# Swapping residues in an antibody Fv against the Der KH-like domain

Target, the KH-like domain of the GTPase Der from Acinetobacter baumannii: LKVSPAKLTQILNDATDQHQPPTVQGRRIKMRYAHMGGQNPPTIVIHGNKVDKTPADYRRYLENVFRKVYKLEGTPVKIEFKTSE

Starting Fv: VH: EVQLVQSGAEVKKPGASVKVSCKASGYYIVIFGTHWVRQAPGQGLEWIGGINLLYDTTKYRQKFQGRVTMTADTSTSTVYMELSSLRSEDTAVYYCARLKLGSSDDSHVPFFDVWGQGTLVTVSS VL: DVQVTQSPSSLSASVGDRVTITCRSSQSLVDSNGKNFLSWYLHKPGKAPQLLIYEASKRASGVPDRFSGSGSGTDFTLTISSLQPEDFATYYCMQSYELPYTFGQGTKVEIK

The predicted pose of the binder on its target:
């Protein structure tokens, strides 16, 4: 399954708009964009500030969002975070 | 641009059913819940219920329980509300609305930030 | 069910007037984090409702500065600091603290 960075980022923006990322050490985690990483399993890479600090419950929220979108396409997904300073 | 576009006006007889559609553009209906609110002539706004596709839940105001069904087609980005066993008091403008949660770390305060244009449903004998 | 009651039910005003509408809830709408589950909407006949204020006091995107919300717990106020021609409408508060979500009965703001 192949999804454009633009489409993945639109989903991410909606997800963070509906439920914003938490603050960590006084700073809000900022998730800026997403793209596909790998395909086995399908992997979504999320770039942003302090995204490596994302709490487990928020990671599960994002996994559920992408799983629901991709479940309609029949595939579970993995999320990886990449911090850009 | 975020937009909700509803199906056209309907005229129904008592005892019939109506199915109103609400097509979303500019966002994913899986992520934002869709709720329905109506306004009968000369009355205020009345919440009917909502559907949340992220958690596969529907919630209906008790007075509509058993007569209302909310469904969605994610491939067309469309939510539907079907109201059965129509009565004259069901004459109203029906609105769909997007449920958004506040941007607080600790609290998720619901509100309706985007609304459809409304669908007049007239029930008359 | 939580009841929310608006006051007044209607009012007449002129362009430039300061308008104050109150909303009273039958139970507290503030949670343990200090957030109030109250929103305000503007509604004109033949148009969709429009969000004005969420969380009691936060203006929605694109809503002019003349609209402000205040209050906490059970008593809330919508203020229009200088009424404009496009502000003649019916205003509703809504509680979202618990289901079913409930609206006030509305306040009709009419041109004097």
């Amino acid at each position: 399954l192949k999804v454009s960075p633009a489409k993945l980022t639109q989903i991410l923006n909606d997800a963070t708009d509906q439920h914003q990322p938490p603050t960590v050490q006084g700073r809000r985690i900022k998730m800026r964009y997403a793209h596909m990483g790998g395909q086995n399993p399908p992997t979504i890479v999320i770039h942003g500030n302090k995204v490596d600090k994302t709490p487990a419950d928020y990671r599960r929220y994002l996994e559920n969002v992408f799983r629901k979108v991709y479940k309609l396409e029949g595939t579970p997904v993995k999320i990886e975070f990449k911090t850009s300073e | 641009e975020v937009q909700l576009v509803q199906s056209g006006a309907e005229v129904k007889k008592p005892g019939a059913s109506v199915k109103v559609s609400c097509k979303a553009s500019g966002y994913y209906i899986v992520i934002f819940g869709t709720h329905w609110v109506r306004q009968a002539p000369g009355q205020g706004l009345e919440w009917i219920g909502g559907i949340n596709l992220l958690y596969d839940t529907t919630k209906y105001r008790q007075k509509f329980q058993g007569r209302v069904t909310m469904t969605a087609d994610t491939s067309t980005s469309t939510v539907y509300m079907e109201l059965s066993s129509l009565r004259s008091e069901d004459t109203a403008v029906y609105y769909c609305a997007r449920l958004k949660l506040g941007s607080s770390d600790d609290s998720h305060v619901p509100f309706f930030d985007v609304w459809g244009q409304g669908t007049l449903v007239t029930v008359s004998s | 069910d939580v009841q929310v009651t608006q006051s007044p039910s209607s009012l007449s005003a002129s362009v430039g007037d300061r308008v104050t509408i109150t909303c009273r809830s039958s139970q507290s709408l503030v949670d343990s984090n200090g957030k109030n589950f109250l929103s305000w909407y503007l509604h004109k006949p033949g148009k969709a409702p429009q969000l004005l204020i969420y969380e009691a006091s936060k203006r929605a995107s694109g809503v002019p500065d003349r609209f402000s919300g205040s209050g906490s717990g059970t008593d809330f106020t919508l203020t229009i600091s200088s009424l404009q021609p496009e502000d003649f409408a019916t205003y509703y508060c809504m509680q979202s603290y618990e289901l079913p979500y409930t609206f006030g009965q509305g306040t009709k703001v009419e041109i004097k």

The site spanned two helical stretches, I11 to Q18 and Y61 to V69, plus the loop from H19 to T23. Binder residues carry H: (heavy) or L: (light), and target residues have no prefix. Numbering is sequential along each chain.

All structures and effects came from computation, and none were measured in the lab. Each mutant was built on and compared with the reference, meaning the best design up to that point.

## 1. H:I31Y/H:L99S/H:L101H/H:D105L

H:I31 sat against D14, A15, Q18 and V65, while H:L99 and H:L101 made backbone hydrogen bonds to Q18. H:D105 engaged P22, T23 and R28. The mutant came out far behind in the prediction and could not be placed reliably on the target. Tyrosine may have been too bulky between the helices, though any of the four swaps could have contributed.

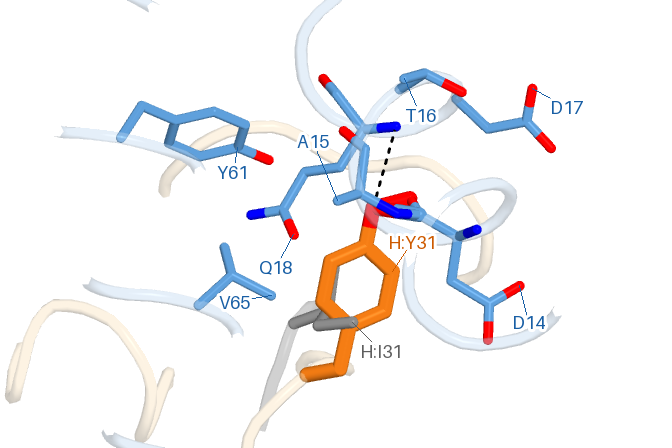
H:I31Y near D14, A15, Q18 and V65, with the old side chain gray, the new one orange and target residues blue. Dashes in these pictures mark polar contacts in a single prediction; only those that persist from model to model count as bonds in the text.

## 2. H:F32P/H:G33H/H:L53Q/H:L54S

H:F32 lay on D14, D17 and Q18, and H:L54 on Y61, N64, V65 and K68. H:G33 grazed Q18, and H:L53 grazed K68. These swaps were predicted to diminish binding greatly. No dependable complex emerged, plausibly because hydrophobic cover was stripped from both helices at once.

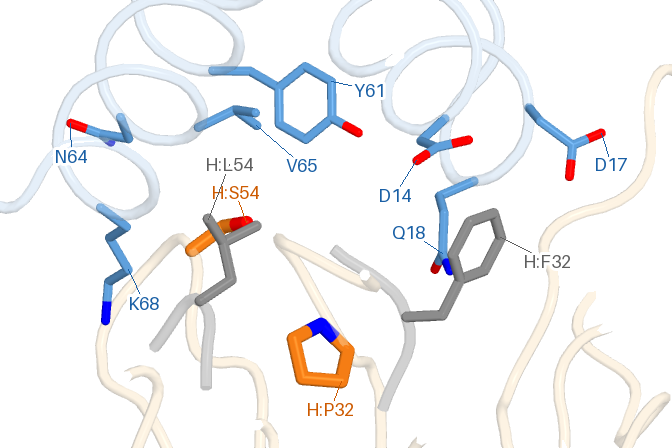
H:L54S and H:F32P with D14, Q18, Y61 and V65.

## 3. H:Y28P/H:D105P/H:H108P/L:N33K

H:Y28 touched Q10 and I11, and its backbone hydrogen-bonded to D14. H:D105 bonded to T23 and R28, H:H108 rested on H19, and L:N33 had no stable contact. The prediction put this mutant slightly behind. H:P28 lay on I11 and D14 but lost the hydrogen bond, as expected for a residue without a backbone NH. H:P105 only skimmed the target and H:P108 left it, so several small losses may have added up.

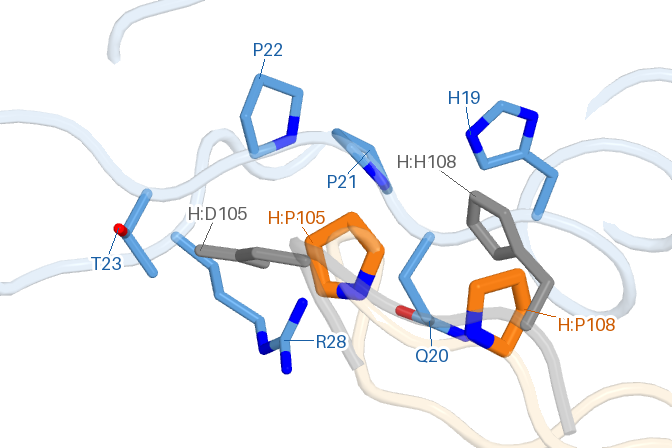
H:D105P and H:H108P beside H19, P22, T23 and R28.

## 4. H:S103P

H:S103 leaned on Q20 and hydrogen-bonded to it. The swap was predicted to boost binding, and this mutant became the reference. Proline itself hardly reached Q20, but H:S104 and H:D105 gained hydrogen bonds to that residue, and H:K100 gained one to the D17 backbone. The bonds to T23 and the H:H108 contact with H19 disappeared. Proline restricts the backbone, so it probably favored a CDR-H3 shape that positioned its neighbors better.

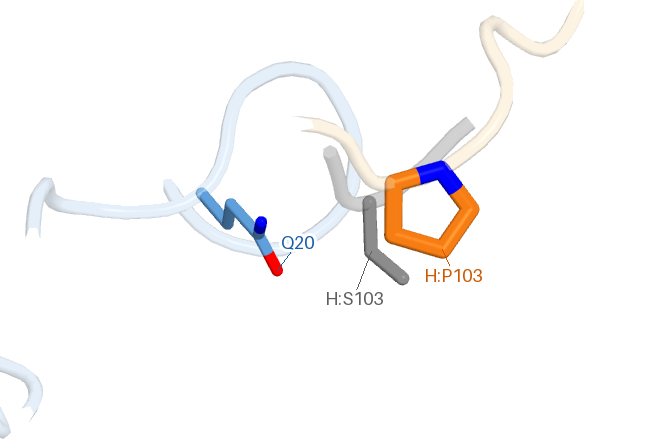
H:S103P next to Q20.

## 5. H:D105Y

H:D105 now had a hydrogen bond to Q20 and a salt bridge to R28. Predicted binding was essentially unchanged with tyrosine, so the reference stayed. The ring spread over H19, P21, P22 and Y58, with a hydrogen bond to D57, while H:K100 and H:S104 lost their new bonds. Added packing apparently just offset the lost polar contacts.

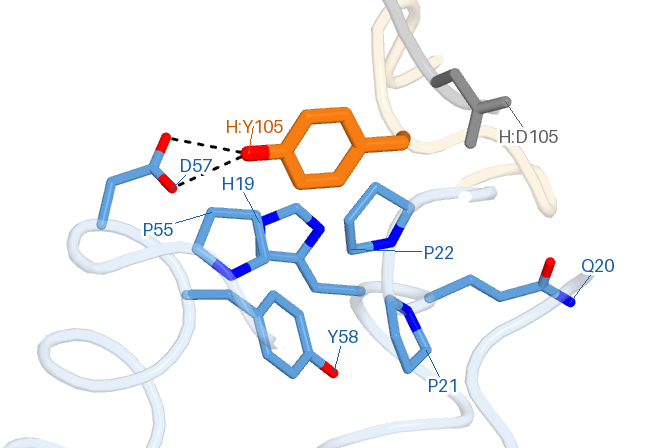
H:D105Y among H19, P21, P22, D57 and Y58.

## 6. H:Y28S/H:G102S/H:S104D/L:D31N

H:Y28 covered Q10, I11 and V69, and the H:S104 backbone bonded to Q20. The other two had no lasting contacts. This mutant came out about level in the prediction and was not kept. H:S28 lost the packing but retained the backbone bond to D14. H:I31 picked up V69 and H:P103 took over the Q20 bond, which may have compensated.

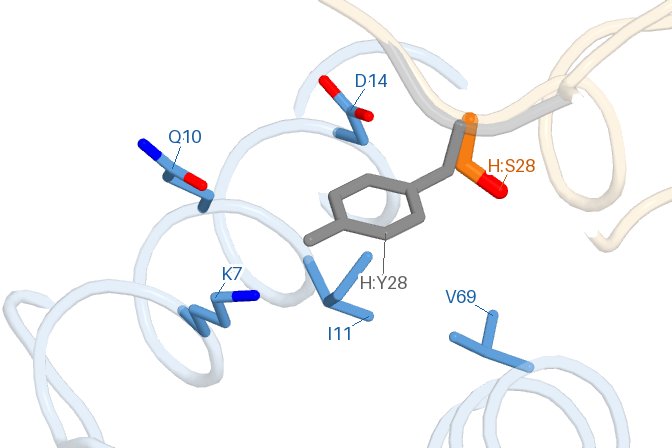
H:Y28S with Q10, I11, D14 and V69.

## 7. H:Y28F/H:G102T/H:D105P/L:F37Y

H:Y28 lay on Q10, I11 and V69, and H:D105 held Q20 and R28. Neither H:G102 nor L:F37 engaged the target. The set was predicted to diminish binding. H:F28 packed broadly and kept its D14 bond, while H:P105 traded polar contacts for packing on P22. H:K100 and H:S104 also lost hydrogen bonds, suggesting a less favorable CDR-H3 shape, though no swap was isolated.

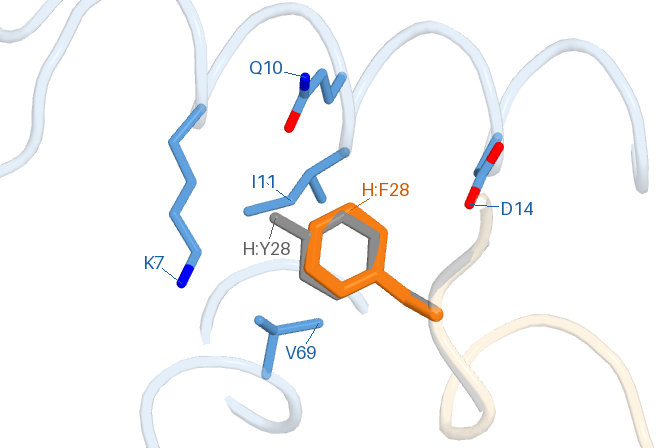
H:Y28F alongside K7, Q10, I11 and D14.

## 8. H:V30Y

H:V30 nestled against K68 and V69. Tyrosine came out behind in the prediction. It touched the same two residues, but H:Y28 lost V69, H:L54 lost K68 and H:T74 lost a hydrogen bond to K71. Despite a few new contacts nearby, the larger ring seemed to crowd its neighbors off this helix.

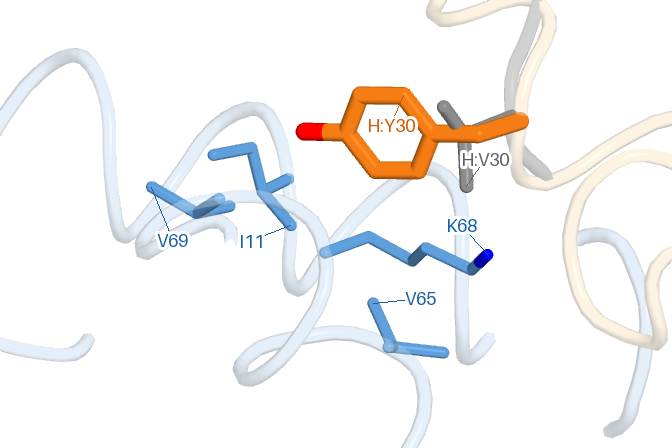
H:V30Y near I11, V65, K68 and V69.

## 9. H:Y28H/H:D105P/H:D106Y/L:N33K

H:Y28 again started on Q10, I11 and V69, and H:D105 on Q20 and R28. H:D106 and L:N33 lacked stable contacts. The mutant came out slightly ahead in the prediction, and all four swaps entered the reference. H:H28 kept I11, V69 and the D14 bond, H:P105 settled on P22, and H:Y106 brushed P22 and T23. Nonpolar rings plausibly suited this proline-rich loop, but H:D105P had also appeared in two losing mutants and could not take the credit alone.

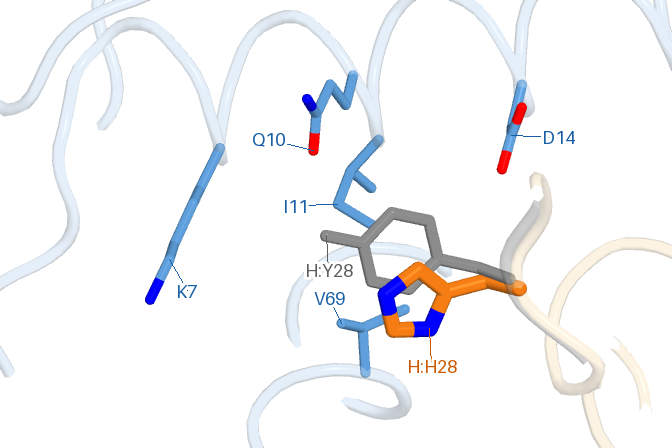
H:Y28H beside I11, D14 and V69.

## 10. L:Y97F

L:Y97 made no persistent target contact. Removing its hydroxyl left predicted binding about the same, and the reference stood. Phenylalanine also stayed off the target, which probably explains the indifference.

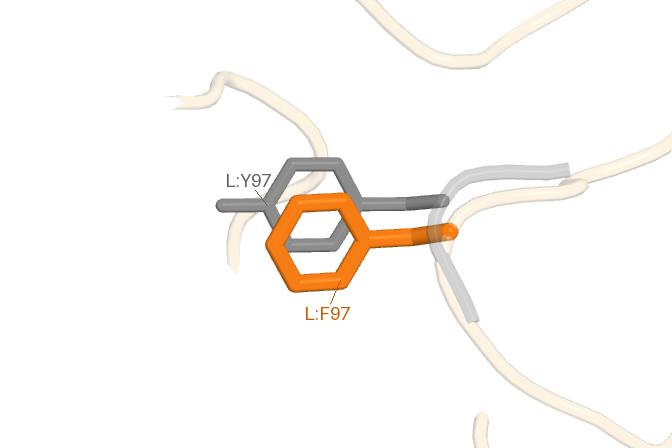
L:Y97F, with no target residue close enough to draw.

## 11. H:L54Y/H:K100N/H:L101Y/H:Y106L

H:L54 contacted Y61, N64, V65 and K68, and H:K100 formed a salt bridge with D17. H:L101 held Q18, while H:Y106 grazed P22 and T23. In the prediction, this mutant fell far behind. H:Y54 reached only N64 and V65, the salt bridge vanished, and H:L106 lost touch with the target. Both backbone bonds to Q18 broke as well. Weakening several anchors together was the likely cause.

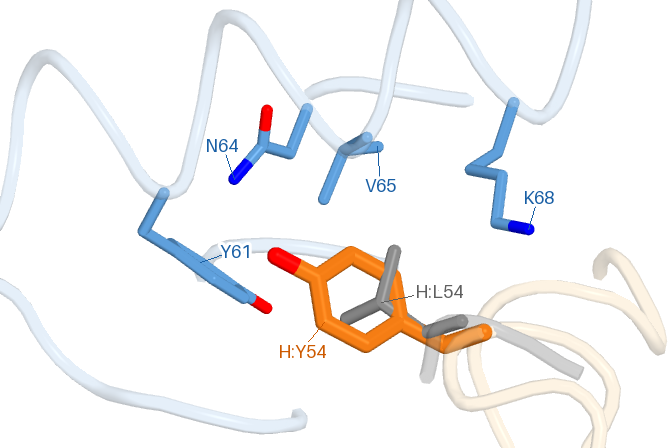
H:L54Y with Y61, N64, V65 and K68.

## 12. H:G33P/L:F37H/L:S96T/L:Y97F

H:G33 lightly touched Q18, and the three light-chain residues had no steady partners on the target. The swaps were predicted to boost binding slightly, making this the new reference. H:P33 still only grazed Q18, and the light-chain swaps added no contacts. Elsewhere, H:P105 gained Q20 and H:H108 lost H19. These contacts did not explain the gain, though an indirect effect on loop shape was possible.

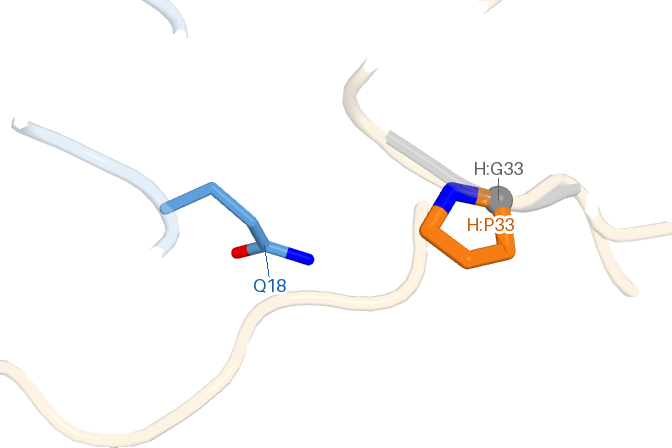
H:G33P next to Q18.

## 13. H:N52D

H:N52 had no regular contact with the target. The prediction was roughly a tie, so the swap was dropped. Aspartate found no partner either. H:H108 gained packing and a hydrogen bond at H19 while H:K100 lost its bond to the D17 backbone, perhaps an even trade.

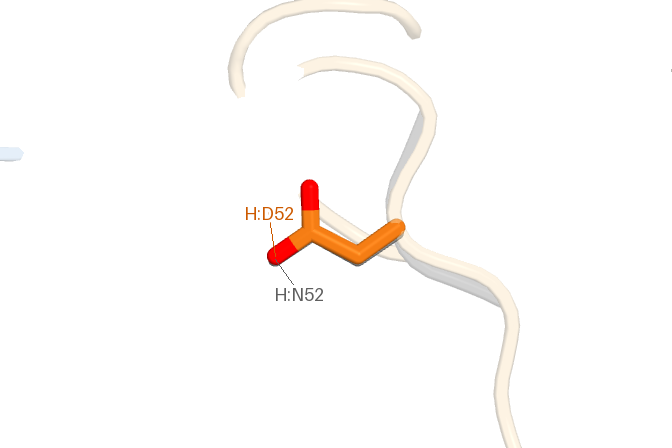
H:N52D, with no target residue within drawing range.

## 14. H:H28N/H:V30W/H:F32T/H:L99N

H:H28 touched I11, D14 and V69, and H:V30 touched V69. H:F32 covered D14, D17 and Q18, and the H:L99 backbone bonded to Q18. This combination was predicted to diminish binding sharply. H:W30 reached more residues than valine had, and H:N99 kept its bond. However, H:N28 retained only D14 and H:T32 only Q18, while H:L101 and H:P103 lost their backbone bonds. H:L54 lost K68 as in mutant 8, again suggesting crowding by a large ring at H:30.

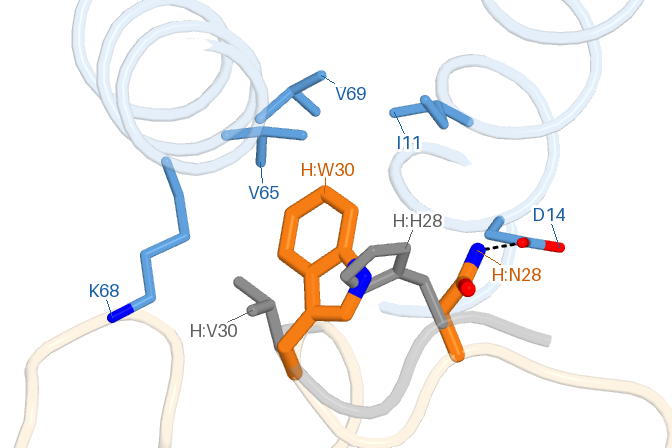
H:V30W and H:H28N among I11, D14, V65, K68 and V69.

## 15. H:H28Y/H:P103S/H:S104D/H:P105D

H:H28 rested on I11 and V69, H:P103 bonded to Q20, H:S104 grazed it, and H:P105 lay along Q20 to P22. Three of the swaps restored starting residues. The mutant came out behind in the prediction. H:Y28 regained Q10 and H:D105 regained its R28 salt bridge, but the proline's packing was gone. So was the H:K100 bond to the D17 backbone, which had arrived with H:S103P, consistent with that proline shaping the loop.

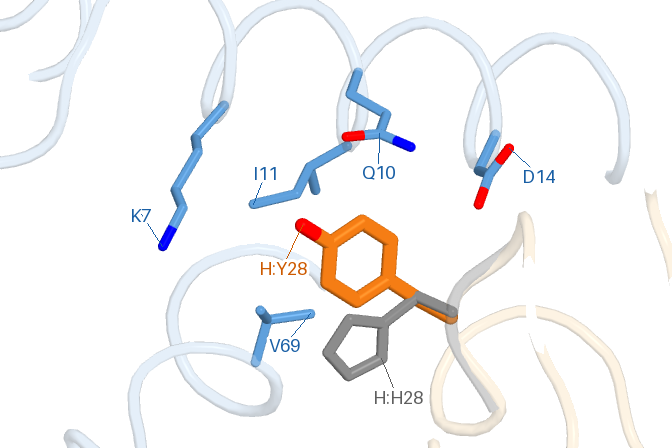
H:H28Y near Q10, I11, D14 and V69.

## 16. H:I31H/H:L54W/H:L101W/H:Y106Q

H:I31 bridged the two helices, H:L54 sat on Y61, N64, V65 and K68, H:L101 held Q18, and H:Y106 rested on P22. The prediction left this mutant far behind, with no trustworthy binding geometry. As in mutants 1 and 11, rings had replaced aliphatic side chains at the center of the interface, where they probably fitted poorly.

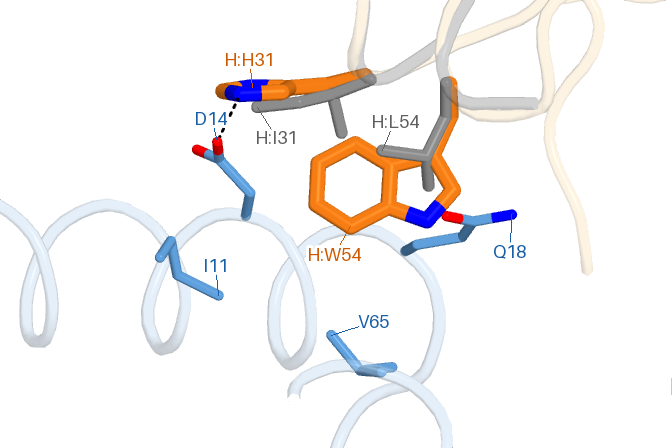
H:I31H and H:L54W near I11, D14, Q18 and V65, with the old binder laid onto the new pose.

## 17. H:H28P/H:S104D/H:Y106D/L:K58T

H:H28 contacted I11 and V69 and bonded to D14. H:S104 skimmed Q20, H:Y106 lay on P22, and L:K58 had no stable contact. These swaps were predicted to diminish binding. H:P28 merely rested on D14, and neither aspartate engaged the target. H:V30, H:F32 and H:L54 each lost a contact too, suggesting a looser seat on both helices.

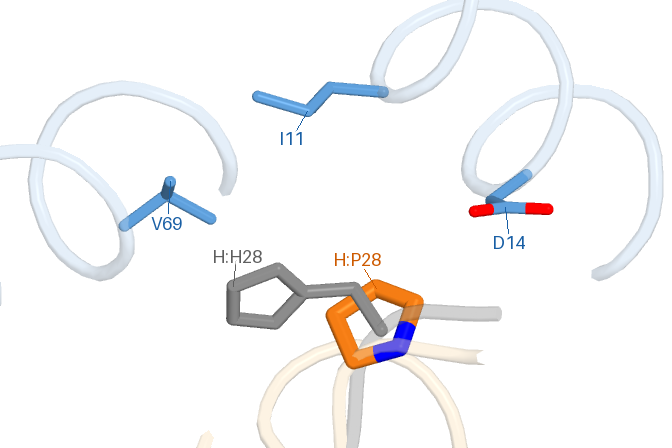
H:H28P with I11, D14 and V69.

## The final design

Mutant 12 was the best overall and came out far ahead of the start in the prediction, with a confidently modelled interface. It carried H:Y28H/H:G33P/H:S103P/H:D105P/H:D106Y and L:N33K/L:F37H/L:S96T/L:Y97F.

Final Fv: VH: EVQLVQSGAEVKKPGASVKVSCKASGYHIVIFPTHWVRQAPGQGLEWIGGINLLYDTTKYRQKFQGRVTMTADTSTSTVYMELSSLRSEDTAVYYCARLKLGPSPYSHVPFFDVWGQGTLVTVSS VL: DVQVTQSPSSLSASVGDRVTITCRSSQSLVDSKGKNHLSWYLHKPGKAPQLLIYEASKRASGVPDRFSGSGSGTDFTLTISSLQPEDFATYYCMQTFELPYTFGQGTKVEIK

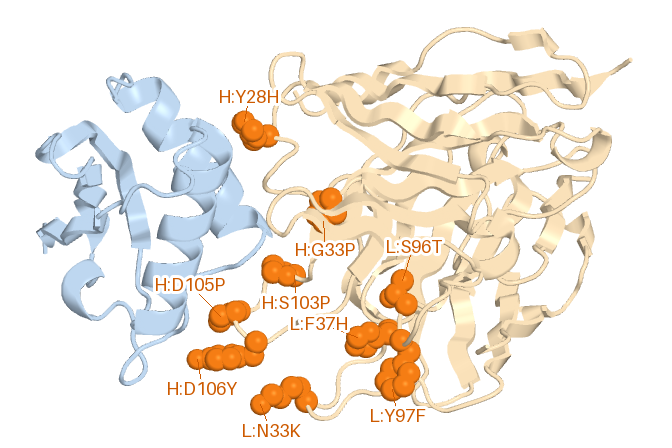
The whole final complex, with the target pale blue, the binder pale orange and side chains that differ from the start as orange spheres.

## What this target wants

The predictions favored a heavy-chain interface with compact aliphatic residues at H:30, H:31 and H:54 against the helices, and phenylalanine at H:32 across D14, D17 and Q18. Around that core, H:K100 paired with D17, H:D56 paired with K68, and the backbones of H:L99 and H:L101 bonded to Q18. H:28 accepted histidine, tyrosine or serine, each keeping the backbone bond to D14.

Against the target loop, proline at H:103 was the only single swap predicted to boost binding. Proline at H:105 and tyrosine at H:106 supplied packing on P22 in the best design, and the R28 salt bridge was dispensable.

The predictions argued against large rings at H:30, even when they added contacts. With less certainty, because these swaps came in groups, they also disfavored aromatics at H:31, H:54 and H:101, proline at H:28, and giving up either the H:F32 ring or the H:K100 charge.